# Fitting a nanobody to a DUF5069 protein

The starting design is a 113-residue nanobody that reaches its target, a DUF5069 domain-containing protein from a Chloroflexota bacterium, with all three of its binding loops (CDRs).

Target sequence: MSQPPIERPFRPRARDVTVDGVPWIARMSDKAKAFAGGYIDEYIYPCPIDRRVLAQLQLSSEDFIQLAVEAASDEQLAEDVRSHVAELRKAQVA

Starting nanobody: QVQLQESGGGLVQPGGSLRLSCAASGTTDLLIDLGWYRQAPGKERELVASIFADVIAQYAESVEGRFTISRDNVKNTLYLQMNSLKPEDTAMYYCRDIWGGSWGQGTQVTVSS

Predicted starting complex, target first:
Amino acid sequence: MSQPPIERPFRPRARDVTVDGVPWIARMSDKAKAFAGGYIDEYIYPCPIDRRVLAQLQLSSEDFIQLAVEAASDEQLAEDVRSHVAELRKAQVA
Amino acid sequence: QVQLQESGGGLVQPGGSLRLSCAASGTTDLLIDLGWYRQAPGKERELVASIFADVIAQYAESVEGRFTISRDNVKNTLYLQMNSLKPEDTAMYYCRDIWGGSWGQGTQVTVSS
Repeated sequence: MSQPPIERPFRPRARDVTVDGVPWIARMSDKAKAFAGGYIDEYIYPCPIDRRVLAQLQLSSEDFIQLAVEAASDEQLAEDVRSHVAELRKAQVA
Repeated sequence: QVQLQESGGGLVQPGGSLRLSCAASGTTDLLIDLGWYRQAPGKERELVASIFADVIAQYAESVEGRFTISRDNVKNTLYLQMNSLKPEDTAMYYCRDIWGGSWGQGTQVTVSS
């Protein structure tokens, strides 16, 4: 068997899953990839909570899709988000 | 960096209540979302409650209905009201800057029968 069966329907990780202690980005990443791939089914990206998180991060829904798709792992995604926040905080102090 | 100072821990009987506080300083209020985490002896740290995207509270299933997270944005202070405490809630409780990754020193909560 070269590949496992595709699970149906799509289900993102639960709301309480964290990555390096960061909530939501695991679930939002699953939805972002599913949205870009056309298999998001009944879920919404960006949903109202996604929009608030993205606004806090000053990222568009499209920017986050790019981060989610390009990250090699959940840990890399969390690191990239934290690096982005660090850059935003530097710009705001100036 | 963000500096976090927890307080409010202590020894309490089962069924009792405590209110934890976390004062944040060292940055603007912009982009700081805070959460409460806990670590019991011999276990990994786990998320207890967080408030992010301004008003969205998220709770671990084990504490939902018993704990309430809130934030005073003027004082930049995060609170955790803990009611109906159980021995299983015994842990070191940490405040965290969710996006920046900074941790406080922690405050011990001990629920002893």

Residues are numbered sequentially along each chain, without an antibody numbering scheme. All structures and binding effects here are computed, not measured.

In the nanobody's CDR1, Asp33 hydrogen-bonds to target Gln56. In CDR2, Phe52 rests against the target's Pro23, Trp24 and Val53. In CDR3, Asp97 forms a salt bridge with target Arg89, while Trp99 lies among the target's Val22, Leu57, Val81 and Val85. Each variant is made from, and compared with, the best design so far, called the working design.

## CDR3 and CDR1 along the arginine-bearing helix

The first substitution is Gly101Leu, at a CDR3 position with no stable hold on the target. Computed binding goes up, and this becomes the working design. The leucine leans on target Arg82, probably using the hydrocarbon stretch of the arginine side chain as a packing surface.

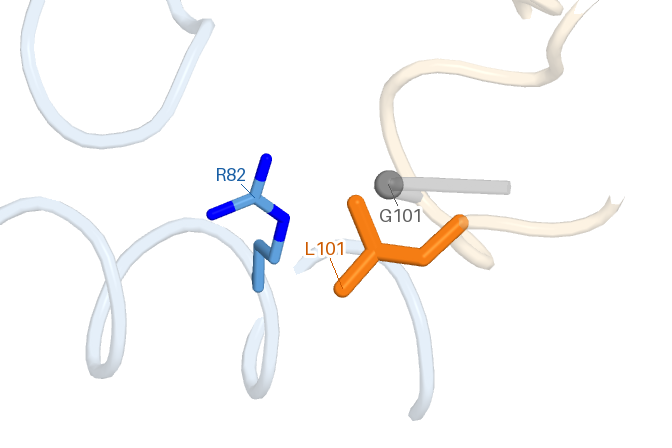
Gly101Leu beside target Arg82, with the old side chain in gray, the new one in orange and target residues in blue. Only one of the repeated predictions is pictured each time, with dashes for its possible hydrogen bonds; only those that persist from model to model count as bonds in the text.

Thr27Ile/Gly100Met changes a CDR1 threonine with no lasting contact and a CDR3 glycine that grazes target Arg89. The pair is inferior by the score and is dropped. Ile27 reaches target Arg89, Met100 only brushes the target's Arg82 and Arg89, and the binder's Phe52 loses target Val22. Neither substitution can be blamed individually.

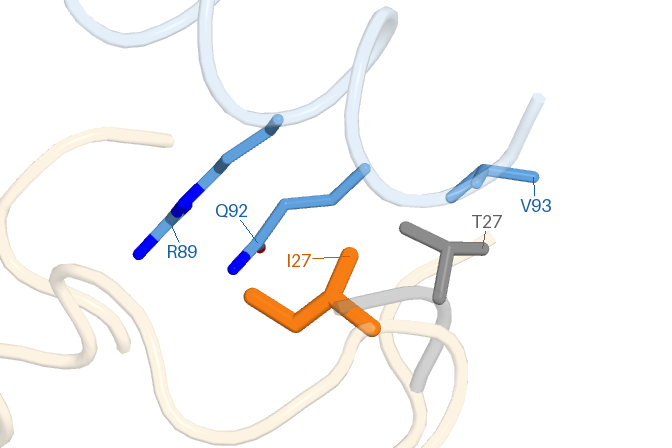
Thr27Ile with target Arg89, Gln92 and Val93.

## CDR2 and the surface around target Pro23

In Leu31Phe/Phe52His, the outgoing leucine lightly touches the target's Gln56 and Arg89, while the phenylalanine sits against its Val22, Pro23, Trp24 and Val53. Computed binding goes down sharply, and the model cannot place the nanobody with confidence. A polar histidine may suit that greasy patch poorly, though the bulkier residue at 31 could also contribute.

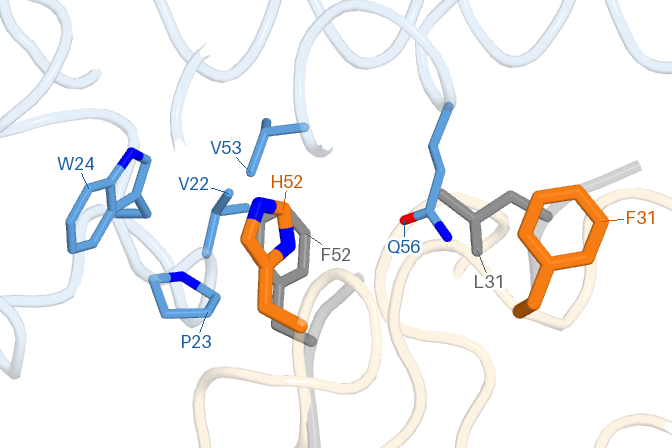
Leu31Phe/Phe52His with target Val22, Pro23, Trp24, Val53 and Gln56.

Gln58Tyr replaces a binder glutamine that lies against target Asp16 and hydrogen-bonds to its backbone. The change is predicted to impair binding. Tyrosine meets target Thr18 instead, which apparently does not repay the lost hydrogen bond.

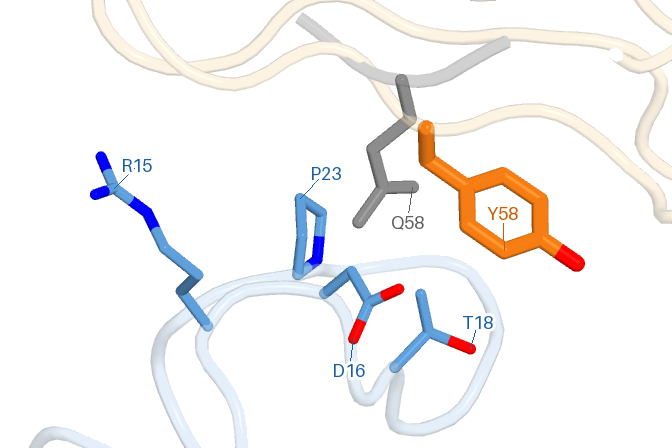
Gln58Tyr with target Arg15, Asp16, Thr18 and Pro23.

Thr28Ile/Phe52Leu alters a threonine that skims target Gln92, along with the phenylalanine on the hydrophobic patch. By the score, this variant is inferior. Ile28 makes the same faint contact, and Leu52 keeps target Pro23, Trp24 and Val53 but misses Val22. Leucine may cover the patch less fully than a flat ring, although the paired edit leaves that uncertain.

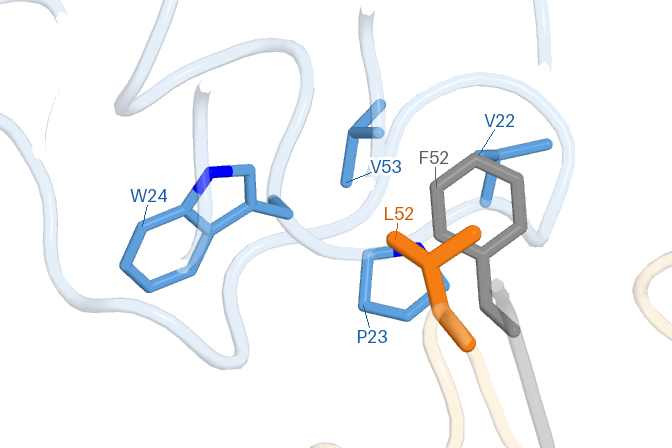
Phe52Leu with target Val22, Pro23, Trp24 and Val53.

## The CDR1 rim and the CDR2 patch

Thr27Phe puts a large ring where the binder has no consistent target contact. Computed binding stays about level, so threonine remains. The ring does settle on the target's Arg89 and Gln92, but covering these polar side chains seems to be worth little.

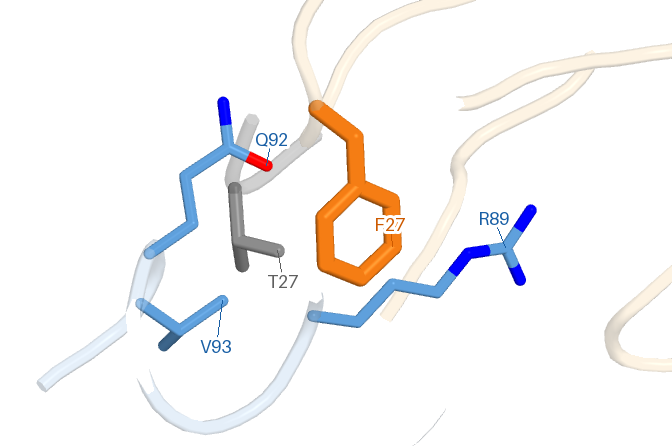
Thr27Phe with target Arg89, Gln92 and Val93, the old binder laid onto the new pose.

Phe52Tyr adds just a hydroxyl to the ring that contacts the target's Val22, Pro23, Trp24 and Val53. Predicted binding is severely impaired, and no reliable pose emerges. This time position 52 alone is responsible. The site probably offers the hydroxyl too little room or no hydrogen-bonding partner.

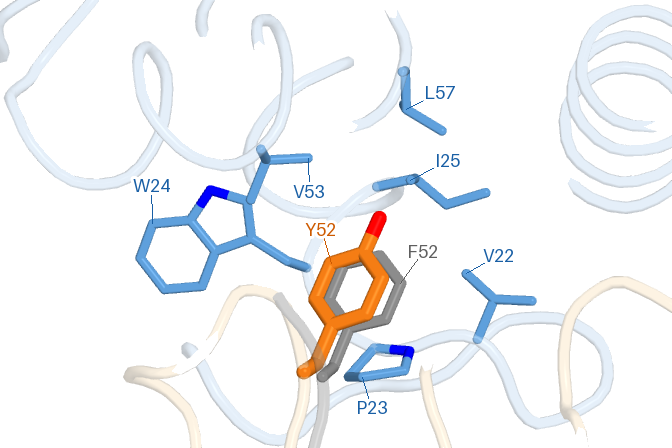
Phe52Tyr with target Val22, Pro23, Trp24, Ile25, Val53 and Leu57.

Asp29Ser/Ala57Ile changes a residue in CDR1 and another in CDR2, neither in regular contact with the target. The variant is superior by the score, and both substitutions join the working design. The new residues make no stable contact either, so the interface does not explain the gain, and neither can claim it alone.

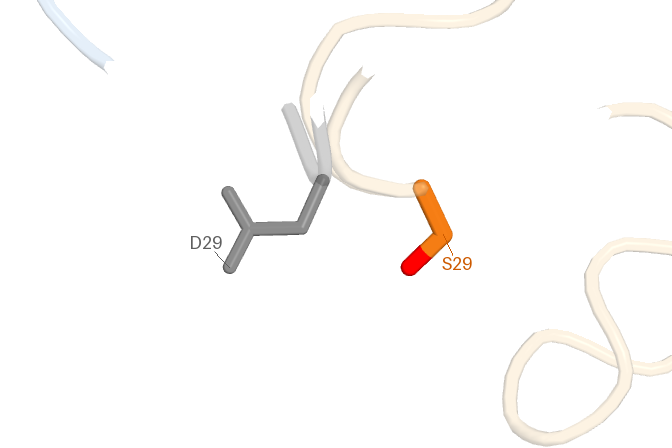
Asp29Ser, with the old binder laid onto the new pose and no target residue near enough to draw.

In the updated working design, the binder's Thr27 rests on target Arg89, and Thr27Ser removes its methyl group. Computed binding is essentially unchanged, and the substitution is not kept. Serine lets go of the target, while binder Leu31 trades packing on target Arg89 for Gln56. With threonine, phenylalanine and serine performing alike, position 27 looks permissive.

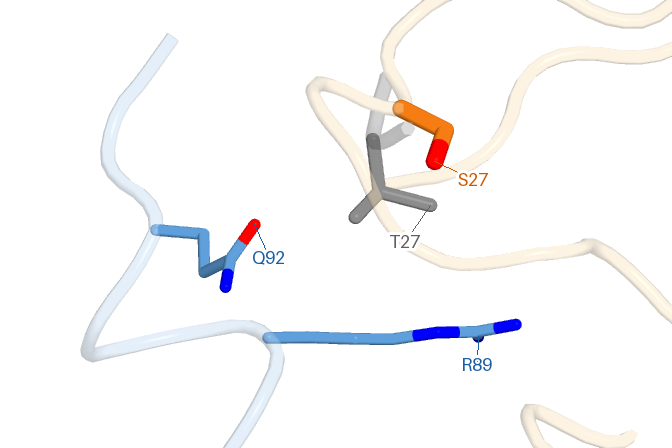
Thr27Ser with target Arg89 and Gln92.

## Across the face, from CDR3 to CDR2

Trp99Pro replaces the CDR3 tryptophan that spans the target's Val22, Leu57, Val81, Arg82, Val85 and Arg89. Computed binding goes down steeply. Proline retains only Arg82, and the binder also loses hydrogen bonds from Asp33 to target Gln56 and from Leu31 to target Arg89. The small ring presumably leaves a hydrophobic pocket unfilled and may also bend the loop.

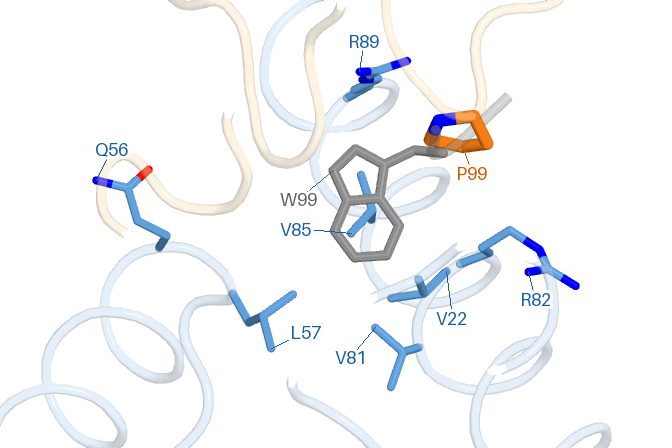
Trp99Pro with target Val22, Leu57, Val81, Arg82, Val85 and Arg89.

Thr28Gln lengthens a CDR1 residue that now packs against target Gln92. It makes no real difference to the score and is set aside. Gln28 keeps the packing and adds a backbone hydrogen bond with Gln92. At the rim, such a bond may merely replace one with water.

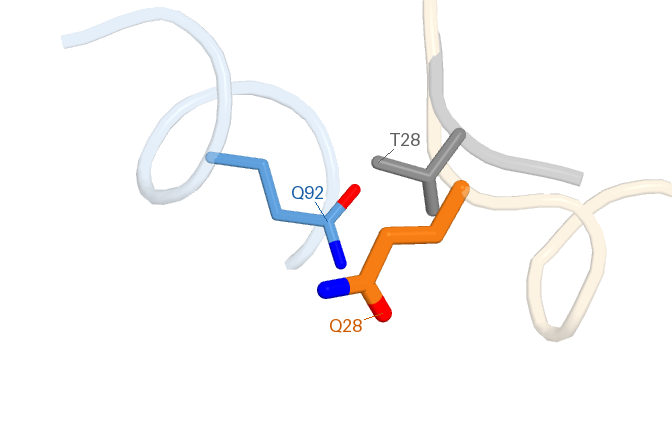
Thr28Gln beside target Gln92.

Phe52Ala/Asp54Ser removes both the binder's ring on the Pro23 patch and an aspartate that forms a salt bridge with target Arg52. The pair is predicted to impair binding greatly, leaving no trustworthy pose. Losing the ring fits the other results at binder position 52, but the missing charge may matter too.

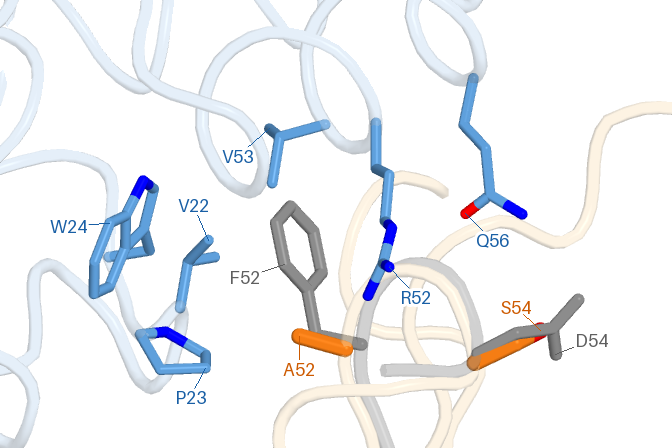
Phe52Ala/Asp54Ser with target Val22, Pro23, Trp24, Arg52, Val53 and Gln56.

## CDR1 between the target's loop and helices

Asp33Tyr exchanges the aspartate that hydrogen-bonds to target Gln56 for a large aromatic residue. Computed binding goes up substantially, making this the working design. Tyr33 packs along the target's Gly21, Val22 and Pro23 and hydrogen-bonds to the Gly21 backbone. Tyrosine likely suits this loop because it offers both a nonpolar face and a polar tip.

The pose also shifts. Binder Ser29 now hydrogen-bonds to target Gln92 and Leu30 gains the target's Gln58 and Leu88, while binder Thr27, Thr28 and Leu31 give up contacts along the target helix. Some of the benefit may come from this reseating.

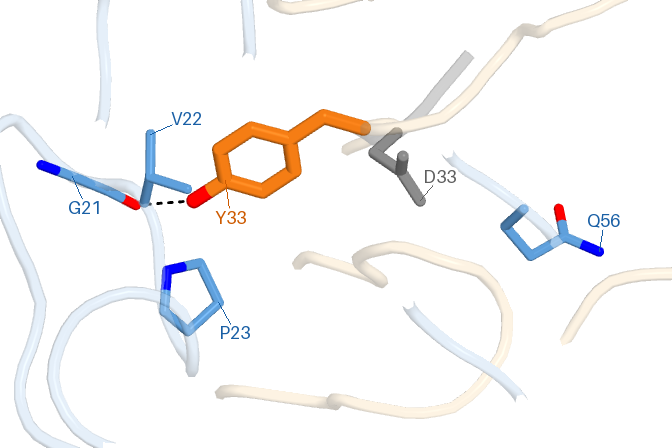
Asp33Tyr with target Gly21, Val22, Pro23 and Gln56.

Leu30Val shortens the binder side chain now lying against the target's Gln58, Leu88 and Arg89. The result is inferior by the score. Valine only grazes target Gln56, which suggests that the position needs leucine's reach as well as its hydrophobicity.

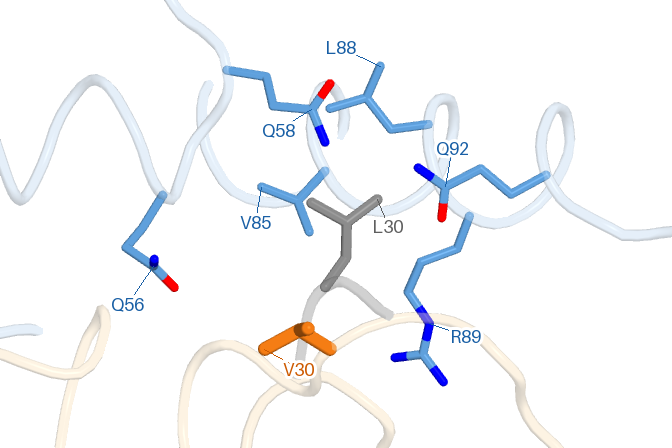
Leu30Val with target Gln56, Gln58, Val85, Leu88, Arg89 and Gln92.

## The CDR2 flank by target Trp24

Leu31Tyr/Ile56Met changes a leucine in slight contact with target Arg89 and an isoleucine packed on the target's Pro23, Trp24 and Val53. Computed binding goes down. Tyr31 remains marginal, Met56 misses target Val53, and binder Leu30 loses target Gln58. New hydrogen bonds from the binder's Thr28 and Ser29 to target Gln92 apparently cannot make up for the lost packing.

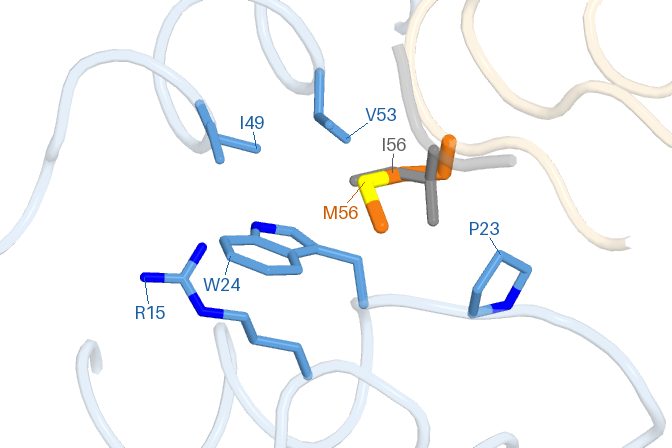
Ile56Met with target Arg15, Pro23, Trp24, Ile49 and Val53.

Ile56Tyr/Gly100Glu replaces the same isoleucine, together with the glycine that skims target Arg89. This variant is far inferior by the score, even though Glu100 forms a salt bridge with Arg89. Tyr56 keeps target Pro23 but trades Trp24 and Val53 for Arg15 and Asp16. Leaving the hydrophobic surface may be costly, as may losing glycine's backbone freedom; the two effects cannot be separated.

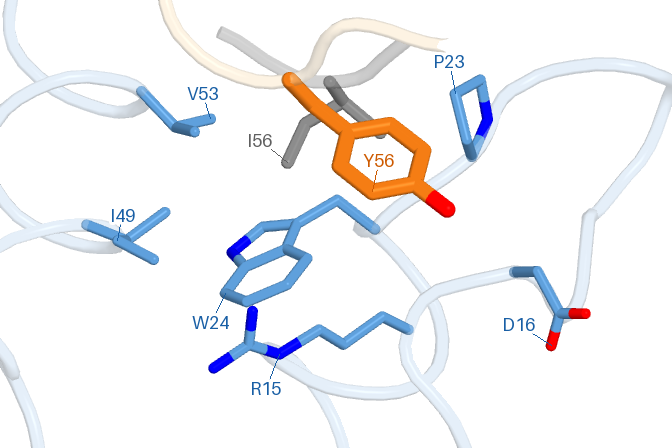
Ile56Tyr with target Arg15, Asp16, Pro23, Trp24, Ile49 and Val53.

## The pocket beneath CDR3

Leu30Ser/Trp99Phe shrinks both the leucine by target Leu88 and the tryptophan among the target's Val22, Leu57, Val81, Arg82 and Val85. Together they are predicted to impair binding. Ser30 swaps its packing for a backbone hydrogen bond with target Arg89, Phe99 falls short of target Leu57 and Val81, and Tyr33 loses its packing on target Gly21 and Val22. Either smaller side chain could account for the decline.

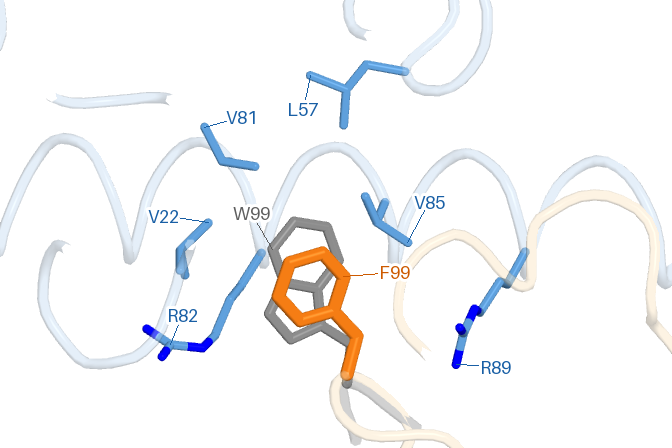
Trp99Phe with target Val22, Leu57, Val81, Arg82, Val85 and Arg89.

Trp99Ile changes only the tryptophan in that pocket. Computed binding goes down by a wide margin. Isoleucine holds the target's Arg82 and Val85 but reaches none of Val22, Leu57 or Val81. Like proline and phenylalanine, it appears too small to span the site.

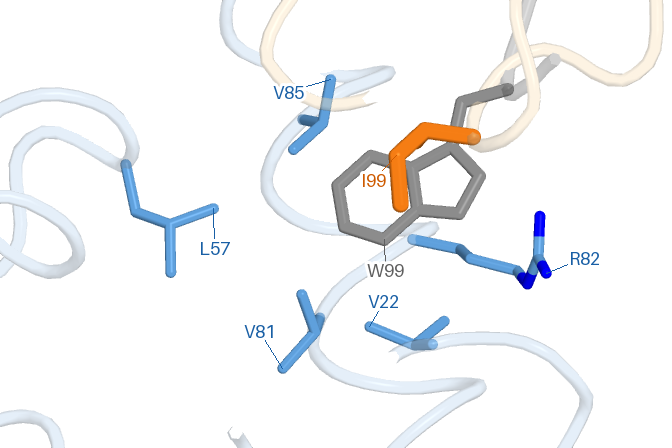
Trp99Ile with target Val22, Leu57, Val81, Arg82 and Val85.

## The assembled interface

The best design overall carries Asp29Ser/Asp33Tyr/Ala57Ile/Gly101Leu. It is far superior to the start by the score, and its interface is predicted with confidence.

Final nanobody: QVQLQESGGGLVQPGGSLRLSCAASGTTSLLIYLGWYRQAPGKERELVASIFADVIIQYAESVEGRFTISRDNVKNTLYLQMNSLKPEDTAMYYCRDIWGLSWGQGTQVTVSS

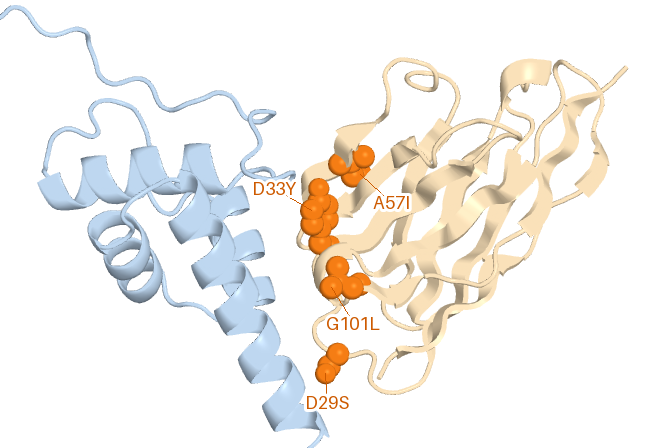
The final complex, with the target in pale blue, the binder in pale orange and the side chains that differ from the start as orange spheres.

## What this target wants

The predictions favor a cluster of aromatic binder residues around target Val22. Position 99 calls for tryptophan, large enough to reach the target's Leu57 and Val81. Position 52 prefers phenylalanine, with no added hydroxyl. Position 33 does best with tyrosine, which covers the target loop and bonds to its Gly21 backbone.

Around that core, the models favor leucine at binder position 30 against target Leu88 and, on evidence from paired edits only, isoleucine at 56 against target Trp24 and Val53. Leucine at 101 helps, though its contact with target Arg82 is not among those of the final pose. Glutamine outperforms tyrosine at binder position 58. The salt bridge from binder Asp97 to target Arg89 is present at both start and finish but is never tested.

Binder positions 27 and 28 tolerate some change, with little predicted reward. The things to avoid are shrinking the core side chains, adding polarity at 52, and giving up hydrophobic packing for a hydrogen bond or salt bridge at the rim.